Target, bacterial ferrous iron transport protein A: MDRISIIDLKKGEQAVIVSHHGGRVFERRMSSLGLRPNAVIKKISSQLFRGPVTVQVGNSQVALGHGMARRIYVERIGNE

Starting antibody Fv, each chain numbered sequentially: VH: EVQLQESGPSLVKPSQTLSLTCSVTGDDIDFDTLSWIRKFPGNKLEYMGYITYYGSTYYHPSLKSRISITRDTSKNQYYLQLNSVTTEDTATYYCARDRARYWGQGTSVTVSS VL: DIVLTQSPATLSVTPGDSVSLSCRASQSVKPFLHWYQQKSHESPRLLIKYATVRVSGIPSRFSGSGSGTDFTLSINSVETEDFGMYFCQQTNGSPWTFGGGTKLEIK

Structure prediction before any mutation:
Amino acid sequence: MDRISIIDLKKGEQAVIVSHHGGRVFERRMSSLGLRPNAVIKKISSQLFRGPVTVQVGNSQVALGHGMARRIYVERIGNE
Amino acid sequence: EVQLQESGPSLVKPSQTLSLTCSVTGDDIDFDTLSWIRKFPGNKLEYMGYITYYGSTYYHPSLKSRISITRDTSKNQYYLQLNSVTTEDTATYYCARDRARYWGQGTSVTVSS
Amino acid sequence: DIVLTQSPATLSVTPGDSVSLSCRASQSVKPFLHWYQQKSHESPRLLIKYATVRVSGIPSRFSGSGSGTDFTLSINSVETEDFGMYFCQQTNGSPWTFGGGTKLEIK
Repeated sequence: MDRISIIDLKKGEQAVIVSHHGGRVFERRMSSLGLRPNAVIKKISSQLFRGPVTVQVGNSQVALGHGMARRIYVERIGNE
Repeated sequence: EVQLQESGPSLVKPSQTLSLTCSVTGDDIDFDTLSWIRKFPGNKLEYMGYITYYGSTYYHPSLKSRISITRDTSKNQYYLQLNSVTTEDTATYYCARDRARYWGQGTSVTVSS
Repeated sequence: DIVLTQSPATLSVTPGDSVSLSCRASQSVKPFLHWYQQKSHESPRLLIKYATVRVSGIPSRFSGSGSGTDFTLSINSVETEDFGMYFCQQTNGSPWTFGGGTKLEIK
């Protein structure tokens, strides 16, 4: 149950955001979207070959490009 | 593998400042926090605070007026200062990383006249 | 502060027994409930995070369950190396708090 990027999270899985690997500006930008450390997310969709990723955070869905998604690290908590 | 080691005095007089150092080696855990946790006599644990990769700190509200957590990233060292100690600060002090997956050995500190 | 109440305070068992340790939170903390083991003269060791997720390298005889306010650490077939203190911790609300611990001891 190691730390993984959002890219490696499976569709339908829930996880907790643990870190951003993109610097202070990236962290502020992700936090303004609700994607802050300790936030619970659920992966809603992803596309093959570096396509965008959609996650649920609270009552909002956020679409992330591959470059952004790969810099957000999470820990899995399952499908509930 | 990450290894943590606490160091500092084992005896501090009341009203003085307790200063501890956490040295981190084998660190592959970038972008994580460094935490200070203490265990009182009687097995009570208290989460004192942490410092993030970007230098932001969180402190337990009961300690906020007298605690400082800092770092020197060039030495991979982290520091705890606790001002104005009393005998109630007698405890074993731990540093921890990767959201408390890796703990130091702990250092016993007695506050006594 | 979110209070975590662990019970029983002490649990005396024979190796091979299966046991359950309770942690009750004063308000909901799901999923931010974690379990630690601390043996004599050792540092705490993280066993379970997020109520149910076993940490890499932790034996499968350890499992976590529960949600909301009521959480359980189960040890299936206790081994002699398992005796010591067990603590729950919540990281849902500030300040982060620990339970008072359960001592698992040999009968």

All structures and outcomes here are computed, and none is measured.

With VH Phe31 to Tyr, VH Arg99 to Gly and VL Val53 to Leu, the first mutant likely ranks far below the starting design as a binder. The original residues rest against target His21, rest against Val18, and graze Arg76 and Ile77, respectively. The mutant cannot be placed reliably, which leaves the cause open. The starting design remains the incumbent.

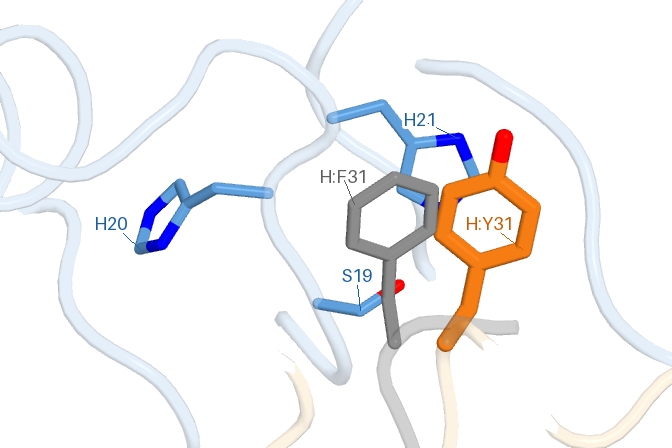
VH Phe31 to Tyr near target His21, with the old side chain gray, the new one orange and target residues blue. In every panel, a dashed line is a polar contact in that particular model; the text goes by what most predictions agree on, which may be fewer bonds.

The predicted verdict on VH Asp98 to Tyr and VL Thr91 to Asn is improved binding. VH Asp98 forms a salt bridge with target Arg3 but sits near the like-charged Glu75. Tyrosine packs against Arg3 without that charge, plausibly easing repulsion. VL position 91 keeps its backbone hydrogen bond to target Asn38. Both edits carry forward.

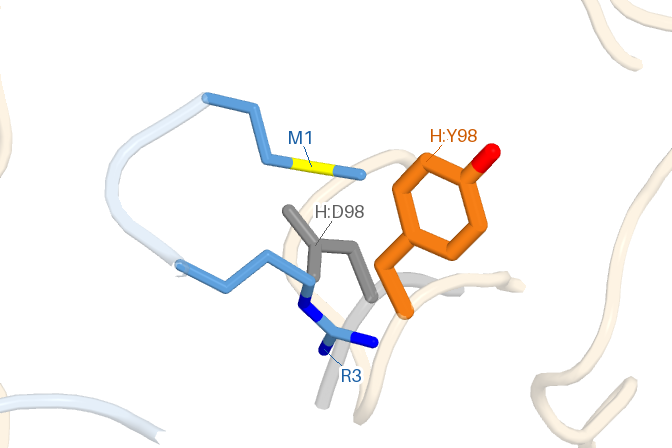
VH Asp98 to Tyr beside target Met1 and Arg3.

Think of VL Phe32 to Pro, VL Val55 to Ser and VL Asn91 to Thr as a large predicted downgrade to binding. The phenylalanine covers target Val16, Asn38 and Val40, while proline reaches only Val40. VL position 91 loses its hydrogen bond, and position 55 makes no lasting contact either way. The binder shifts, gaining some VH contacts but parting VH Asp32 and Tyr98 from target Arg3.

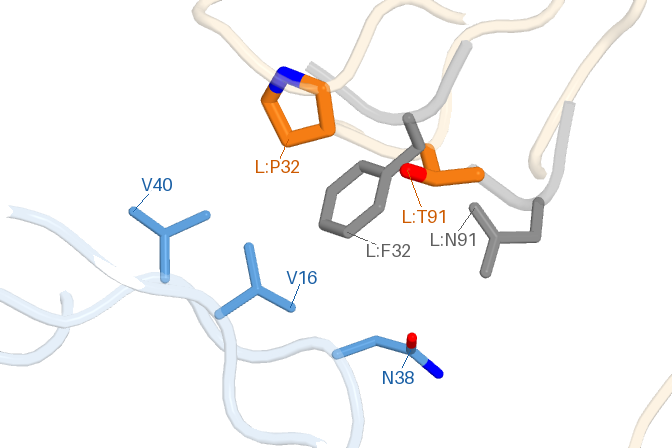
VL Phe32 to Pro and VL Asn91 to Thr, with target Val16, Asn38 and Val40.

Here's what VH Asp32 to Arg, VH Tyr98 to Leu and VH Arg99 to Thr do to the incumbent: they sharply lower predicted affinity. The first two positions originally engage target Arg3, and the third Val18 and Asn38. No dependable pose emerges, but arginine in place of aspartate could turn attraction to Arg3 into repulsion.

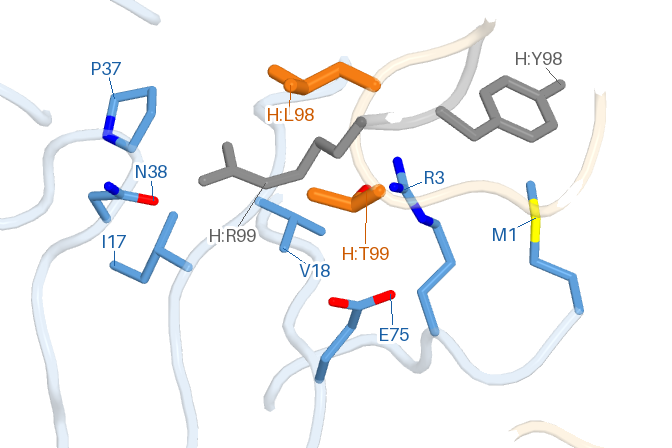
VH Arg99 to Thr and VH Tyr98 to Leu, overlaid on the incumbent's pose near target Arg3, Val18 and Asn38.

For binding to the target, combining VH Ser56 to Gly, VH Arg99 to Gln and VL Tyr50 to Val is predicted to be highly detrimental. In the incumbent, the two VH residues hydrogen-bond to target Arg24 and Asn38, while VL Tyr50 spans target Val16, Glu75 and Ile77 and hydrogen-bonds to Glu75. The mutant's placement is uncertain, though a short, nonpolar valine seems unlikely to do the tyrosine's work.

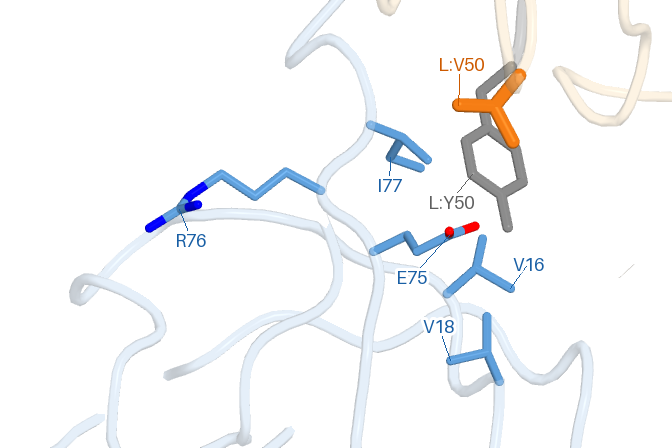
VL Tyr50 to Val, overlaid on the incumbent's pose near target Val16, Glu75 and Ile77.

With VH Asp32 to Trp and VH Tyr98 to Gln, the mutant is expected to rank below the incumbent as a binder. Tryptophan only brushes target Arg3 and Val18, and glutamine finds no steady partner. Losing both the salt bridge and the packing at Arg3 probably contributes. VH Tyr54 also loses a backbone hydrogen bond to target Arg24.

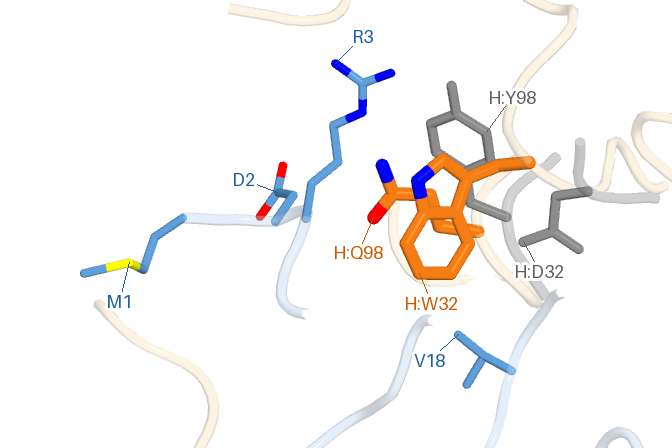
VH Asp32 to Trp and VH Tyr98 to Gln, with target Arg3 and Val18.

The computed verdict on VH Tyr102 to His and VL Phe32 to Trp is reduced binding. VH position 102 gives up only a faint touch on target Met1. Tryptophan adds hydrogen bonds to target Asn38 and keeps Val40 but leaves Val16. That hydrophobic contact may matter more than the polar ones gained here and elsewhere.

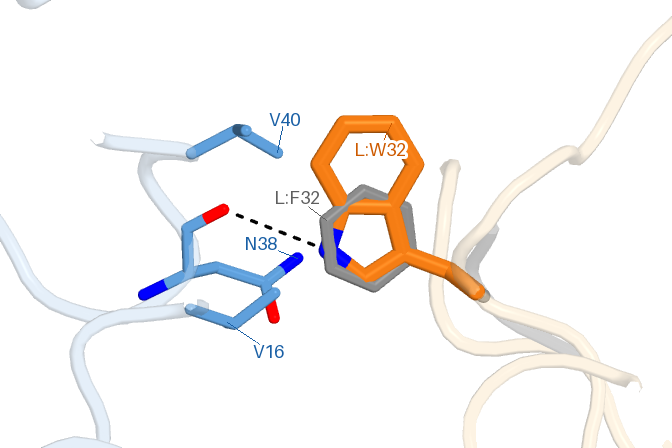
VL Phe32 to Trp beside target Val16, Asn38 and Val40.

Think of VH Asp32 to Gln and VH Gly55 to Glu as a downgrade to modelled binding. Glutamine replaces the salt bridge to target Arg3 with a hydrogen bond, while VH position 55 skims target Arg24 before and after. This suggests that the charge at VH position 32 matters beyond its ability to accept a hydrogen bond.

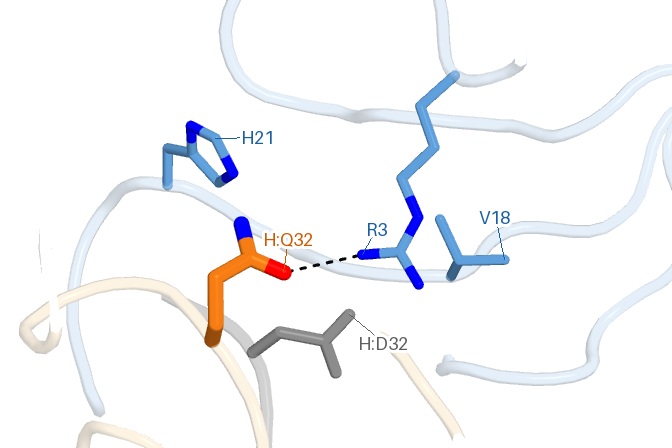
VH Asp32 to Gln, with target Arg3, Val18 and His21.

Here's what VH Ile29 to Asp, VH Ser56 to Asp and VL Pro31 to Ile do to this binder: they raise predicted affinity. VH position 29, previously unengaged, now packs against and hydrogen-bonds to target His21. VH Asp56 turns a hydrogen bond with target Arg24 into a salt bridge, and VH Phe31 and Tyr54 pick up target Gly22. VL Ile31 merely grazes the patch around target Val40, where proline packed, so the gain plausibly comes from VH. All three edits carry forward.

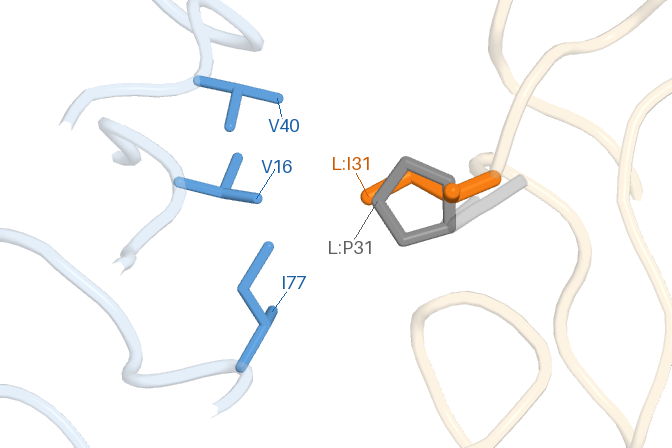
VL Pro31 to Ile near target Val16, Val40 and Ile77.

For binding, the set of VH Asp29 to Ala, VH Tyr54 to Asn and VL Tyr50 to Asn is predicted to be severely detrimental. It removes a partner of target His21, the ring lying along target Gly23, Arg24 and Glu27, and the ring over Val16, Glu75 and Ile77. No trustworthy pose results, perhaps because asparagines offer too little packing surface.

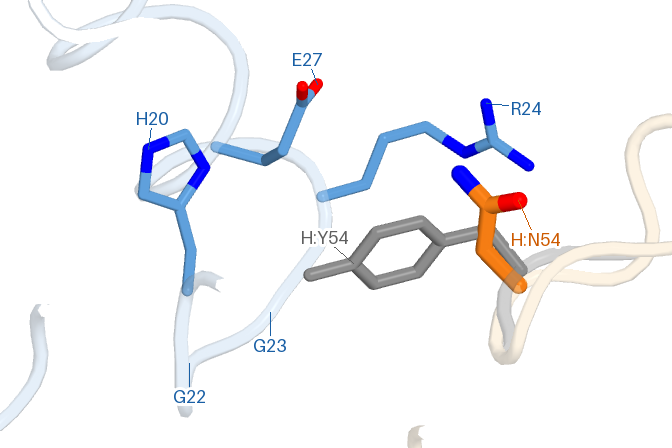
VH Tyr54 to Asn, overlaid on the incumbent's pose near target Gly23, Arg24 and Glu27.

With VH Asp32 to Val, VH Tyr54 to Val and VL Tyr50 to Asp, predicted binding falls far below the incumbent's. The same two rings go, along with a salt bridge to target Arg3. The new geometry is unresolved, but VL Asp50 would presumably face the like charge of target Glu75.

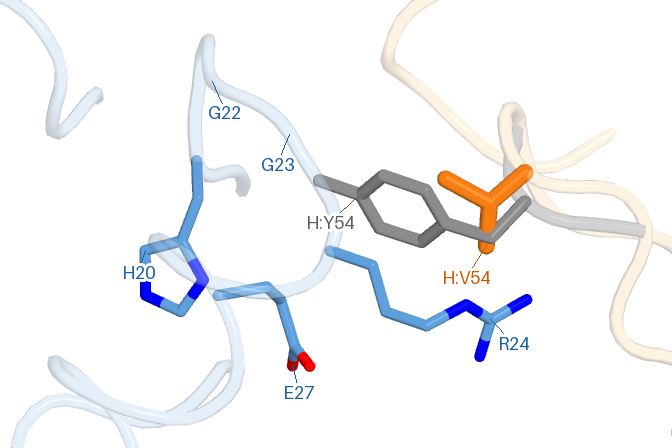
VH Tyr54 to Val, overlaid on the incumbent's pose near target Gly23, Arg24 and Glu27.

The predicted verdict on VH Asp56 to Asn and VL Ile31 to Trp is greatly reduced binding. Asparagine trades the salt bridge with target Arg24 for a hydrogen bond to Glu27, while tryptophan settles against target Val40. The lost charge pair or the added bulk may be responsible, though the contacts do not explain so large a drop.

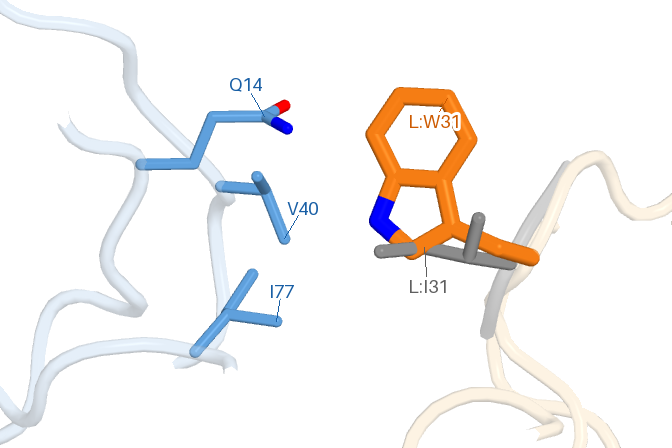
VL Ile31 to Trp near target Gln14, Val40 and Ile77, with the incumbent overlaid on the mutant's pose.

Think of VH Thr33 to Asp, VH Leu34 to Tyr and VH Thr52 to Lys as a predicted upgrade to binding. None of the old residues holds the target steadily, and of the new ones only Lys52 does, reaching target Glu27 to form a salt bridge. VH Tyr53 gains hydrogen bonds to the target backbone at His20, Gly22 and Gly23. Together these appear to outweigh contacts that VH Asp29, Phe31 and Tyr54 lose at target His21 and Gly22. This mutant becomes the incumbent.

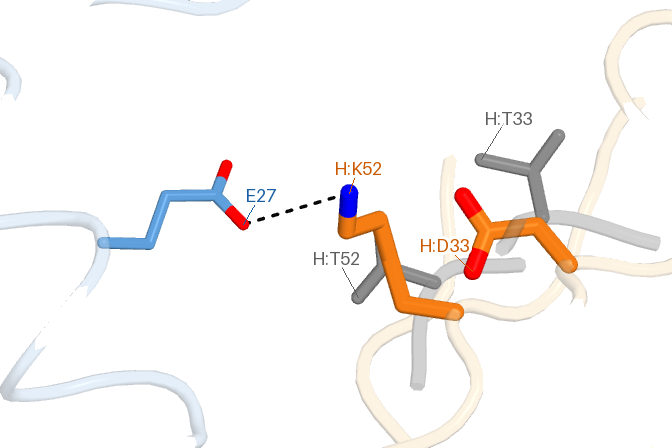
VH Thr52 to Lys and VH Thr33 to Asp, with target Glu27.

Here's what VH Tyr53 to Arg, VH Arg99 to Glu and VH Tyr102 to Leu do to this binder: they lower computed affinity. Each gives up hydrogen bonding, respectively to the target backbone around Gly22, to Asn38 and to Asp2. VH Arg101 also loses its salt bridge with target Asp2, so the cost may be spread over several sites.

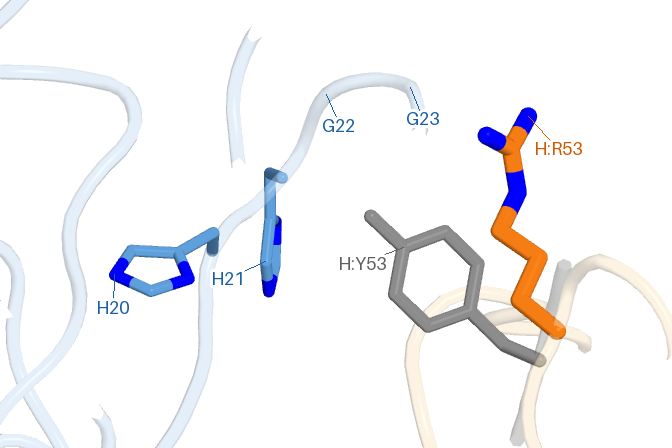
VH Tyr53 to Arg beside target His20 through Gly23.

For binding to the target, combining VH Asp28 to Ala, VH Arg99 to Gly and VL Thr52 to Lys is predicted to be about neutral. Only the arginine has steady contacts, with target Val18 and Asn38, and none of the replacements makes any. Those contacts therefore seem dispensable in this background. The incumbent stays.

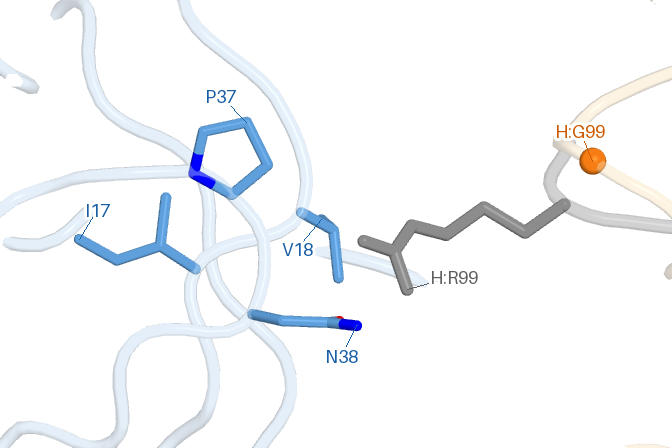
VH Arg99 to Gly near target Val18 and Asn38.

With VH Phe31 to Tyr and VH Tyr98 to Met, the mutant is expected to rank alongside the incumbent as a binder. Either ring at VH position 31 lies against target His21. Methionine drops the contacts with target Asp2 and Glu75 but still packs against Arg3, which may be the main job of that position. Neither edit is kept.

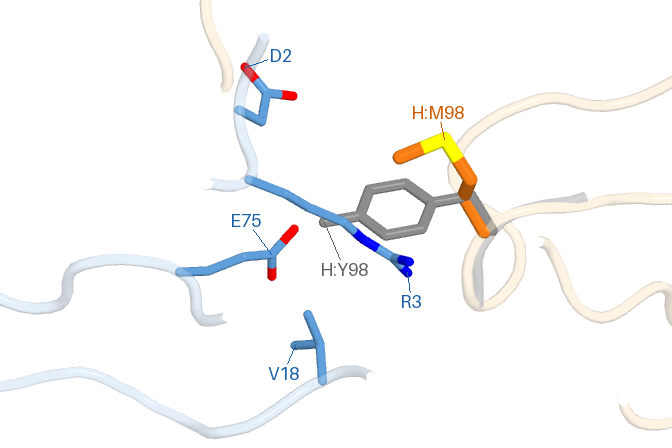
VH Tyr98 to Met, with target Asp2, Arg3 and Glu75.

The modelled verdict on VH Tyr53 to Asn, VH Tyr98 to Trp and VL Phe32 to Leu is reduced binding. Asparagine loses the hold on the target backbone around Gly22. Tryptophan meets target Arg3 and Val18 but gives up Asp2 and Glu75, and leucine keeps target Asn38 but misses Val16. The smaller side chains at VH 53 and VL 32 are plausible causes, though neither is tested alone.

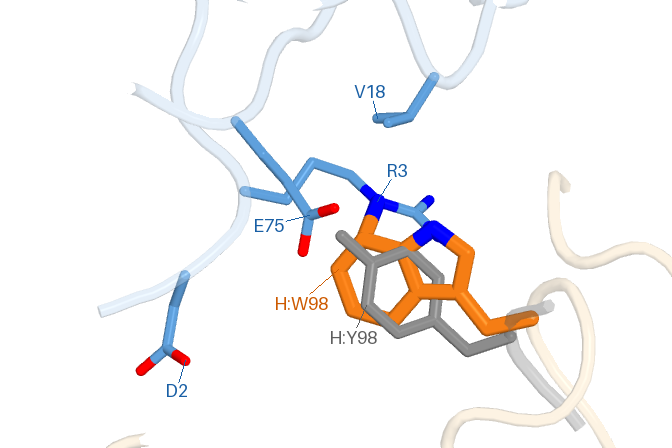
VH Tyr98 to Trp, with target Asp2, Arg3, Val18 and Glu75.

The best design is the thirteenth mutant, with a confidently modelled interface and predicted binding far better than the start's. It carries the new residues VH Asp29, Asp33, Tyr34, Lys52, Asp56 and Tyr98, and VL Ile31 and Asn91.

Its sequence: VH: EVQLQESGPSLVKPSQTLSLTCSVTGDDDDFDDYSWIRKFPGNKLEYMGYIKYYGDTYYHPSLKSRISITRDTSKNQYYLQLNSVTTEDTATYYCARYRARYWGQGTSVTVSS VL: DIVLTQSPATLSVTPGDSVSLSCRASQSVKIFLHWYQQKSHESPRLLIKYATVRVSGIPSRFSGSGSGTDFTLSINSVETEDFGMYFCQQNNGSPWTFGGGTKLEIK

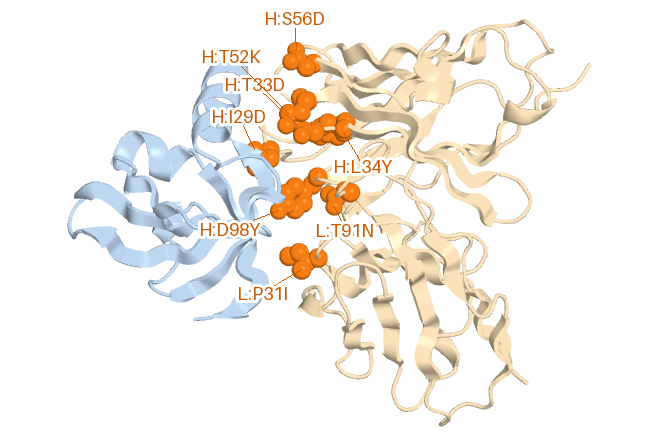
The final complex, with the target pale blue, the binder pale orange and side chains that differ from the start as orange spheres.

The predictions favor matched charges combined with aromatic packing, although grouped edits make each residue's share an inference. They favor acids at VH 29 and 32 facing target Arg3, an acid at VH 56 facing Arg24, and lysine at VH 52 facing Glu27. VH Arg101 pairs with target Asp2 and Glu75, and VL Lys49 with Glu75. VH 98 suits an uncharged side chain that packs against target Arg3, such as tyrosine or methionine.

The favored rings are VH Tyr53 and Tyr54 along the target's glycine loop and adjoining helix, phenylalanine or tyrosine at VH 31 against target His21, and VL Phe32 and Tyr50 over target Val16, with VL Asn91 bonding to target Asn38 nearby. The predictions argue against neutralizing VH Asp32 or Asp56, shrinking the tyrosines at VH 53, VH 54 or VL 50, replacing VL Phe32 even with a larger ring, and placing an acid beside target Glu75.